Client: The target is a COX assembly mitochondrial protein from Bdelloidea: MSFLTGTHRFLDPKCNEILDQFYECIEKKSRALGACDGILAKLYRCKQEDLEAHRKMNKVDTARKKRELAIAHDPIIQKKLEILKRLQDKQKEQAASSSSTS

The starting design is a 92-residue minibinder: SEDLEMIRKVVKIMSREEAEIFLELLEDLDRYRKQGDMIEAFMVEQAIGNALEQFMKEYPDFDYGGYDVKDFLAIFLQMTPEIIEILRERLN

This is the structural model for those sequences.
């Protein structure tokens, strides 16, 4: 398993740009002089903001999907949908019989 | 916590090899953070994200409860010591 081969991490393209700048900086071996500390600080801030924004957005989306599933499994709503389906099937049966499309 | 309950479920389905990999990564992260080695800590954080992405691709039918890779990454980074304990319990 390669732990360092991931290339894209963030939804924000600017954050991925900072990531690339960070890797370039550490490749030049300037980290002991604090040359990469500024880039690293920006990268941590950007990463934390990206993860936090993602968590908020995904919570909203998950809550919506849970609400949709709860409606889909509501026995009263499901019974009403079943009745409507039976009525629609009766109408199709009557239409097919009276239209003589056979 | 709802987050840790989900982590316990995920750790339960891990193979022993997978649990050992995540434990090593999180122990490295915890050590680097305590030592102030923030470049190395960041590199381990990225490796954890890659490992989570690979893990979830290998178990696509598991019910993650709406959690995705970035949710798990955020939790692993935020609750590192707690997840280390969960993994240690799983491996014993």
């Amino acid at each position: 398993m390669s732990f360092l081969t991931g290339t894209h991490r963030f939804l924000d393209p600017k954050c991925n740009e900072i990531l690339d700048q960070f890797y370039e900086c550490i490749e030049k071996k300037s980290r002991a002089l604090g040359a990469c500390d500024g880039i690293l600080a920006k990268l941590y801030r950007c990463k934390q903001e990206d993860l936090e924004a993602h968590r908020k957005m995904n919570k909203v989306d998950t809550a919506r999907k849970k609400r949709e599933l709860a409606i889909a499994h509501d026995p009263i709503i499901q019974k009403k949908l079943e009745i409507l389906k039976r009525l629609q099937d009766k109408q199709k049966e009557q239409a097919a019989s009276s239209s003589s499309t056979s | 916590s709802e987050d840790l309950e989900m982590i316990r479920k995920v750790v339960k389905i891990m193979s022993r090899e997978e649990a050992e990999i995540f434990l090593e990564l999180l122990e490295d992260l915890d050590r680097y953070r305590k030592q102030g080695d923030m470049i190395e800590a960041f590199m381990v954080e990225q490796a954890i994200g890659n490992a989570l992405e690979q893990f979830m691709k290998e178990y696509p039918d598991f019910d993650y409860g709406g959690y995705d890779v970035k949710d798990f990454l955020a939790i692993f980074l935020q609750m590192t010591p707690e997840i280390i304990e969960i993994l240690r319990e799983r491996l014993n």

Where do they meet?

Consultant: Binder helix 3 lies against a hydrophobic patch around target F22 and Y44, flanked by R31 and K47. Binder helix 4 faces target H54, R55 and N58. All structures and binding changes here are computed predictions, not observations.

Client: Is D71Q bad news for binding?

Consultant: Yes, predicted binding falls. Binder D71 forms a salt bridge with target R55 and a hydrogen bond with target N58. Glutamine lacks the charge for that bridge, a plausible cause, though the mutant cannot be placed reliably.

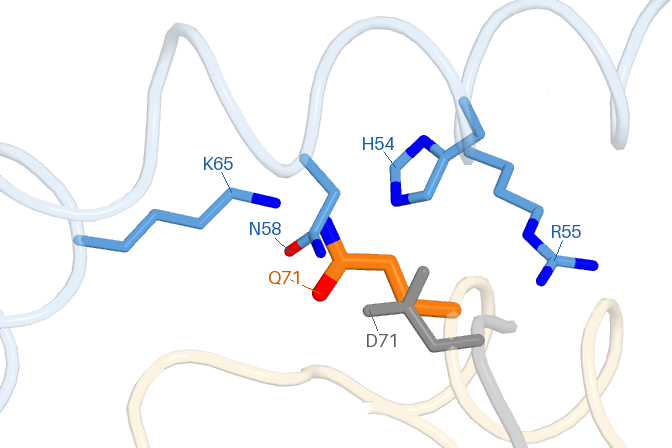
D71Q near target H54, R55 and N58, with the old side chain gray, the new one orange and target residues blue. These views use one predicted model apiece and draw its polar contacts as dashes; the description keeps to bonds found in a majority of the models.

Client: Is complex formation favoured or disfavoured by M38F+F42N?

Consultant: Disfavoured, in the prediction. Binder M38 rests on target Y44, while binder F42 nestles among target L19, F22, L40, L43 and Y44. The new arrangement is uncertain, but small, polar asparagine probably suits that greasy patch poorly.

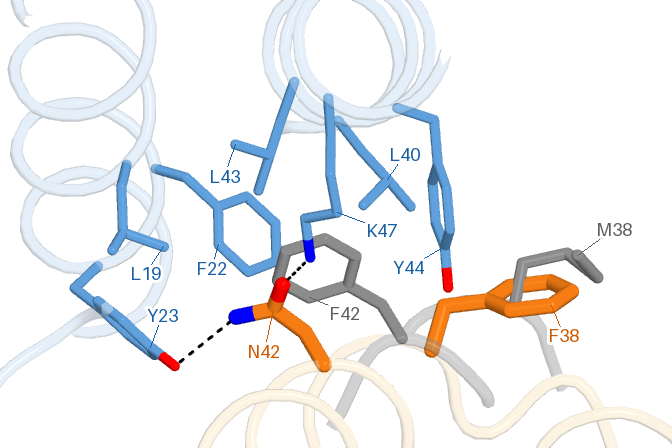
M38F+F42N beside target L19, F22, L40, L43 and Y44.

Client: Which label fits M38I+E40L+F42Y: beneficial, detrimental or neutral?

Consultant: Detrimental, with a large predicted loss and no dependable structure. Leucine cannot keep binder E40's salt bridge to target R31, and tyrosine brings a hydroxyl to the hydrophobic patch. Any of the mutations could contribute.

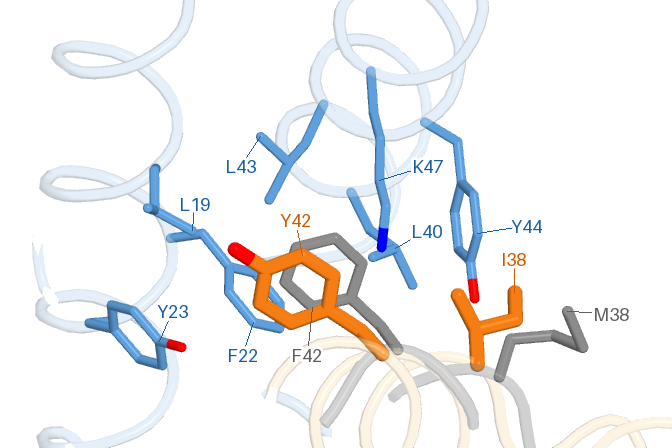
M38I and F42Y laid onto the earlier design's pose, near target F22, L43 and Y44.

Client: Will the target be bound less tightly after L73V+A74M?

Consultant: No, about equally tightly, as modelled. Binder V73 gains contact with target L51, and M74 reaches target L51 and E52 as well as alanine's partner, R55. The extra packing brings no evident benefit, so the starting design remains the reference.

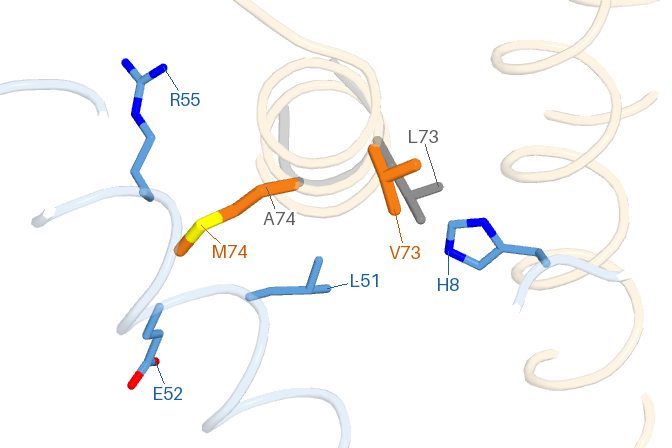
L73V+A74M beside target L51, E52 and R55.

Client: Does E45D+Q54F+D71E leave binding unchanged?

Consultant: No, predicted binding drops sharply. In the reference, binder E45 pairs with target K47 and binder D71 with target R55, while binder Q54 has no steady partner. Altering the acids' lengths may misalign both bridges, but the mutant's geometry is unresolved.

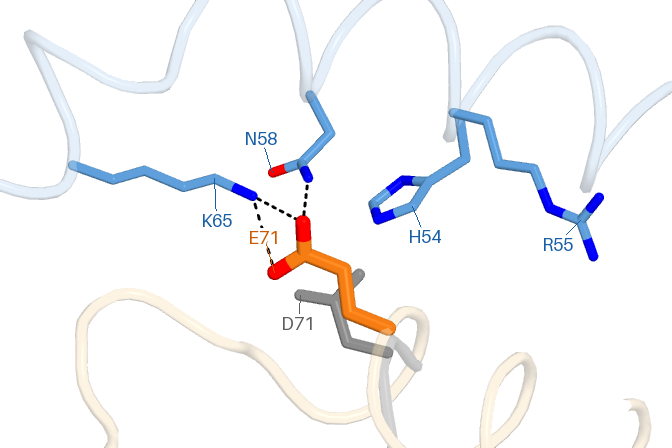
D71E near target H54, R55 and N58.

Client: Does K70Y improve affinity?

Consultant: Yes, predicted affinity improves, making this the reference. Tyrosine gives up lysine's salt bridge to target D50, keeps the hydrogen bond to target R9's backbone, and packs against target H8, L11 and L51 besides H54. An aromatic ring seems to fill this space better. Binder Q46, N50 and E53 also gain hydrogen bonds to target H8.

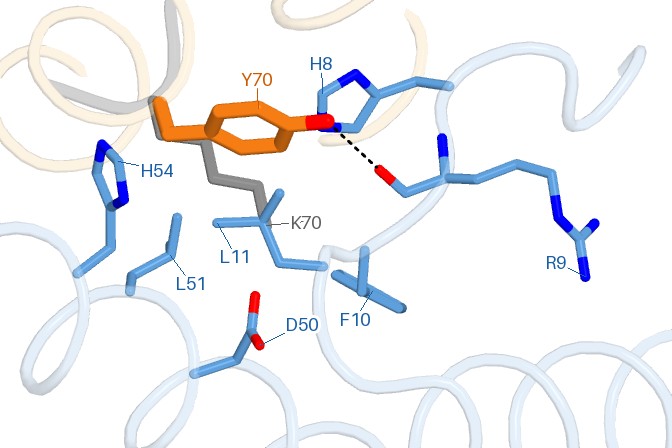
K70Y among target H8, R9, L11, D50, L51 and H54.

Client: Is F42I+G49Q bad news?

Consultant: Yes, binding is expected to weaken. Binder I42 loses phenylalanine's contact with target L19 and the backbone hydrogen bond to target Y44, perhaps because it fills the patch less fully. Binder Q49 merely grazes target R9, much as glycine grazes target H8.

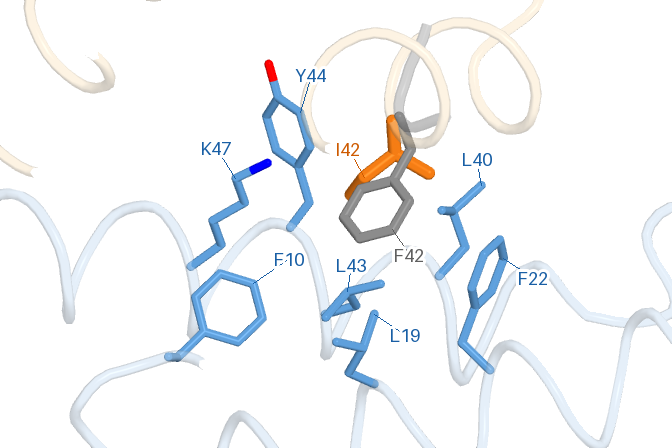
F42I among target L19, F22, L40, L43 and Y44.

Client: Does D3P+I75M favour or disfavour the complex?

Consultant: It is predicted to disfavour it strongly. Target R55 forms a salt bridge with binder D3 and leans on binder I75. Proline removes the charge and may disturb helix 1, though without a trustworthy structure the cause stays open.

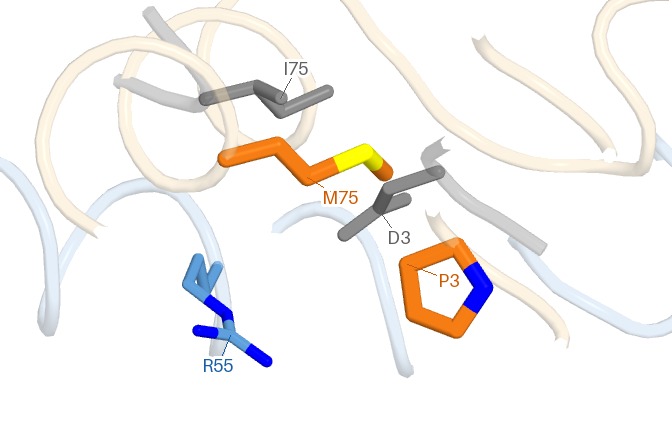
D3P+I75M beside target R55.

Client: Is Y67F beneficial, detrimental or neutral?

Consultant: Neutral, by prediction, so the reference stands. Either ring in this binder loop only brushes target R55 and N58, suggesting that the hydroxyl matters little.

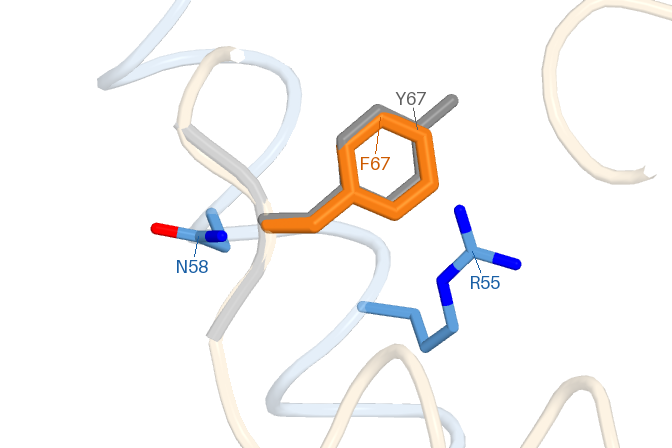
Y67F near target R55 and N58.

Client: Will Q46E+G49W loosen the hold on the target?

Consultant: No, the modelled hold tightens, and this becomes the reference. Binder E46 trades glutamine's hydrogen bonds for salt bridges with target R9 and K47. Binder W49 lies against target R9, F10 and K47, where glycine offers almost nothing. Charge pairing and added surface may both help.

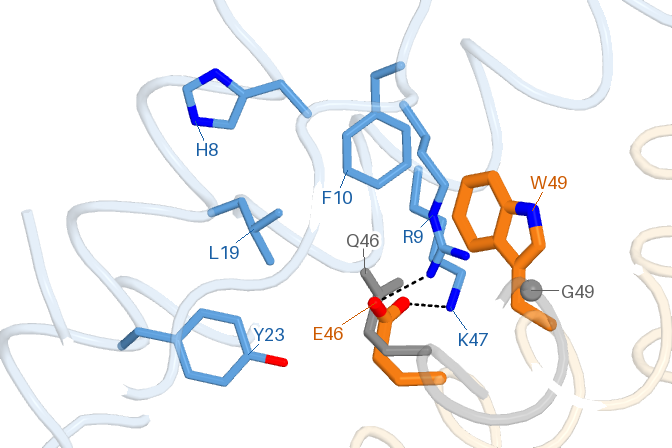
Q46E+G49W beside target H8, R9, F10 and K47.

Client: Is binding unchanged by M38K+E46W?

Consultant: No, computed binding falls steeply. Binder K38 keeps the backbone hydrogen bond to target Y44 but loses methionine's packing there. Binder W46 touches target F3, H8 and L19, which apparently cannot offset the lost packing and salt bridges.

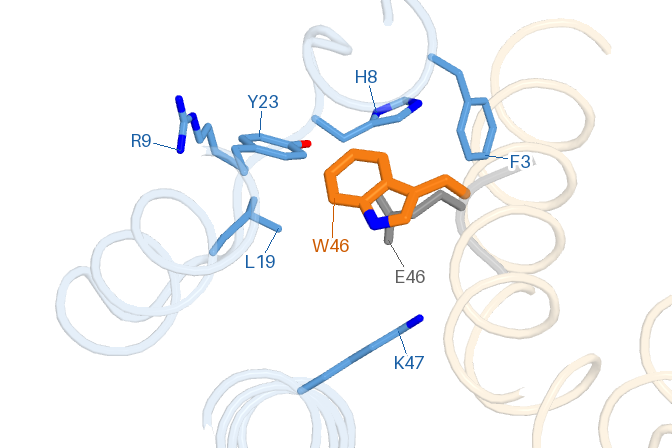
E46W among target F3, H8, R9, L19 and K47.

Client: Does D71E alone improve affinity?

Consultant: No, predicted affinity drops greatly. Glutamate still engages target R55 and N58, so the local contacts do not explain it. Elsewhere, binder E46 and W49 lose target R9, and W49 loses target K47, hinting that the longer side chain shifts the binder.

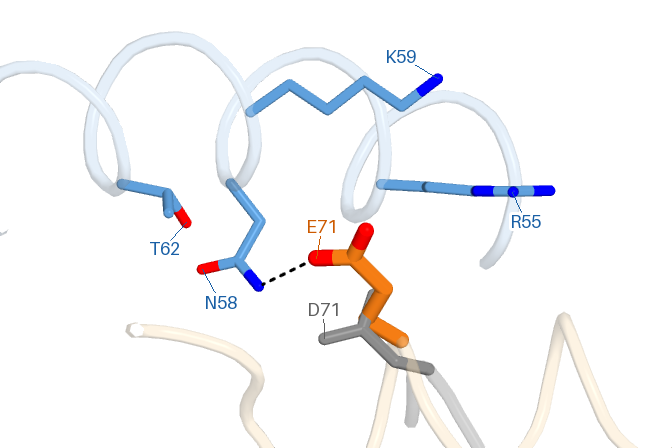
D71E beside target R55, N58, K59 and T62.

Client: Is F42M+I75Q bad news for the binder?

Consultant: Yes, predicted binding is far weaker, with no clear placement. Flexible methionine replaces the ring on the patch around target F22, and polar glutamine replaces the isoleucine against target R55. Either could erode packing.

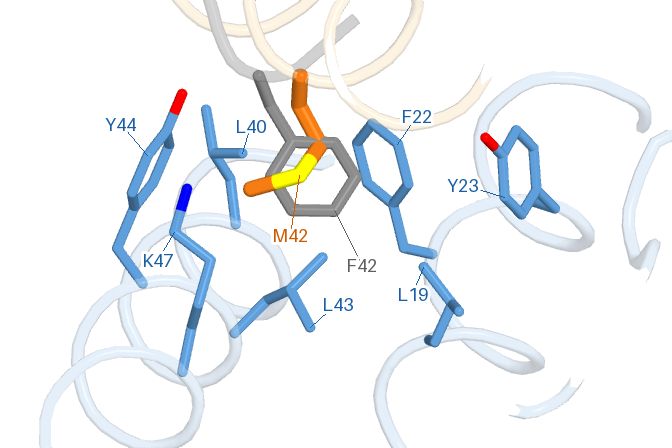
F42M among target L19, F22, L43 and Y44.

Client: Is complex formation favoured or disfavoured by D68N?

Consultant: Neither, as computed, and the reference stays. Binder D68's hydrogen bond to target H54 disappears and asparagine just skims target N58, so that bond looks dispensable.

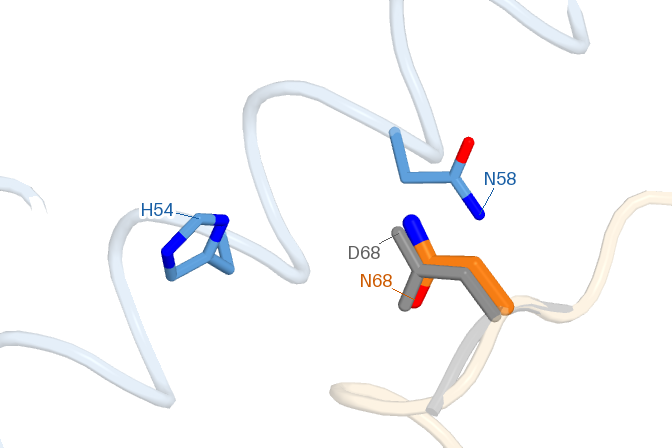
D68N near target H54 and N58.

Client: Would you call M43F+D68N+A74Y beneficial, detrimental or neutral?

Consultant: Beneficial in the prediction, and it becomes the reference. Binder F43 adds target L4 and R31 to methionine's partners, F22 and Y23. Binder N68 settles against target N58, and Y74, like alanine, meets target R55. Binder E46 loses its salt bridges but hydrogen-bonds to target H8. Since D68N alone is neutral, the rings are likelier contributors, though neither is isolated.

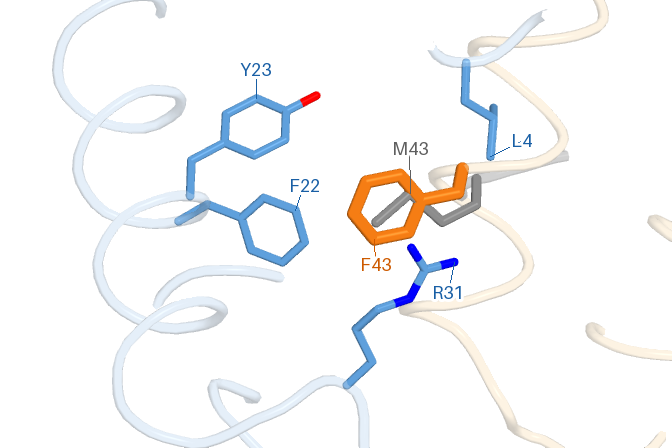
M43F among target L4, F22, Y23 and R31.

Client: Will the target be bound less tightly after E45R?

Consultant: Yes, far less tightly, the prediction says. Binder E45 rests on target Y44 and pairs with target K47. No reliable arrangement emerges for arginine, but its positive charge probably turns attraction into repulsion.

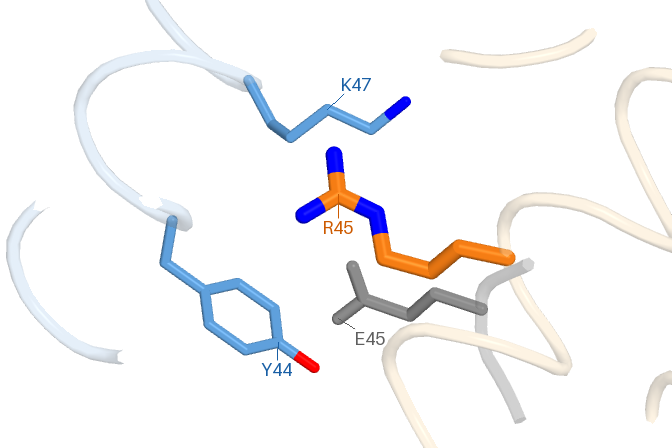
E45R beside target Y44 and K47.

Client: Does N68G leave binding unchanged?

Consultant: No, predicted binding goes down. Glycine retains little of asparagine's contact with target N58, and binder E46 loses its hydrogen bond to target H8. Aspartate and asparagine both serve here, so glycine may leave the loop too flexible.

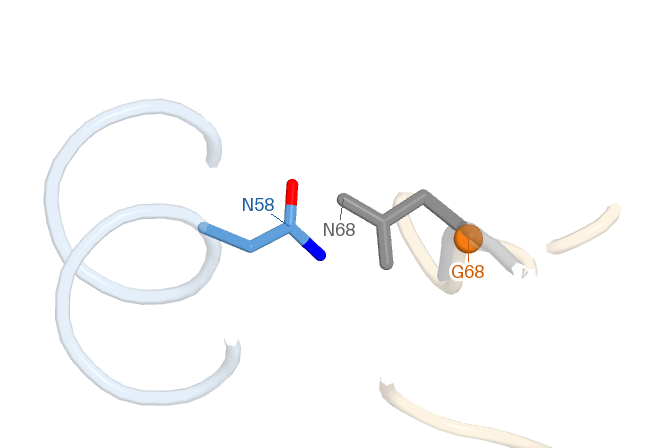
N68G near target N58.

Client: Which design is best overall?

Consultant: The one carrying M43F+Q46E+G49W+D68N+K70Y+A74Y, predicted to bind far better than the start: SEDLEMIRKVVKIMSREEAEIFLELLEDLDRYRKQGDMIEAFFVEEAIWNALEQFMKEYPDFDYGGYNVYDFLYIFLQMTPEIIEILRERLN

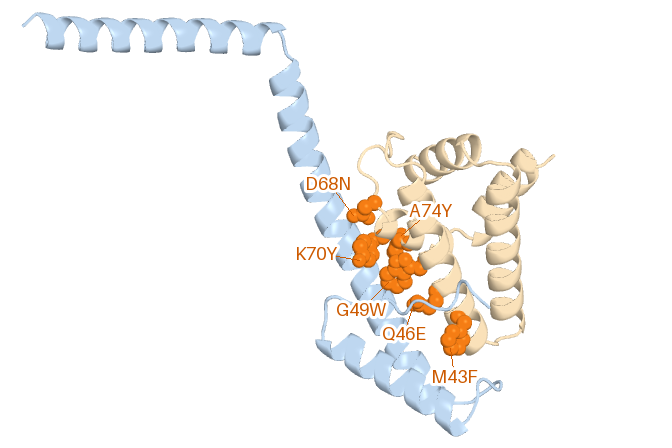
The final complex, with the target pale blue, the binder pale orange and side chains that differ from the start as orange spheres.

Client: What does this target want from a binder?

Consultant: The predictions favour aromatic packing bordered by acids. On binder helix 3, that means F42 and F43, alongside I39, around target F22, with M38 on target Y44 and W49 against target F10 and K47. On helix 4, Y70 meets target H54 and Y74 meets target R55. Binder E40 pairs with target R31, E45 with target K47, and D3 and D71 with target R55, while E46 hydrogen-bonds to target H8.

Single mutations give the clearest advice for the binder: prefer tyrosine to lysine at 70, keep the short aspartate at 71, and avoid arginine at 45 and glycine at 68. Replacing binder M38, F42 or I75 also looks risky, although every such candidate carries other mutations too.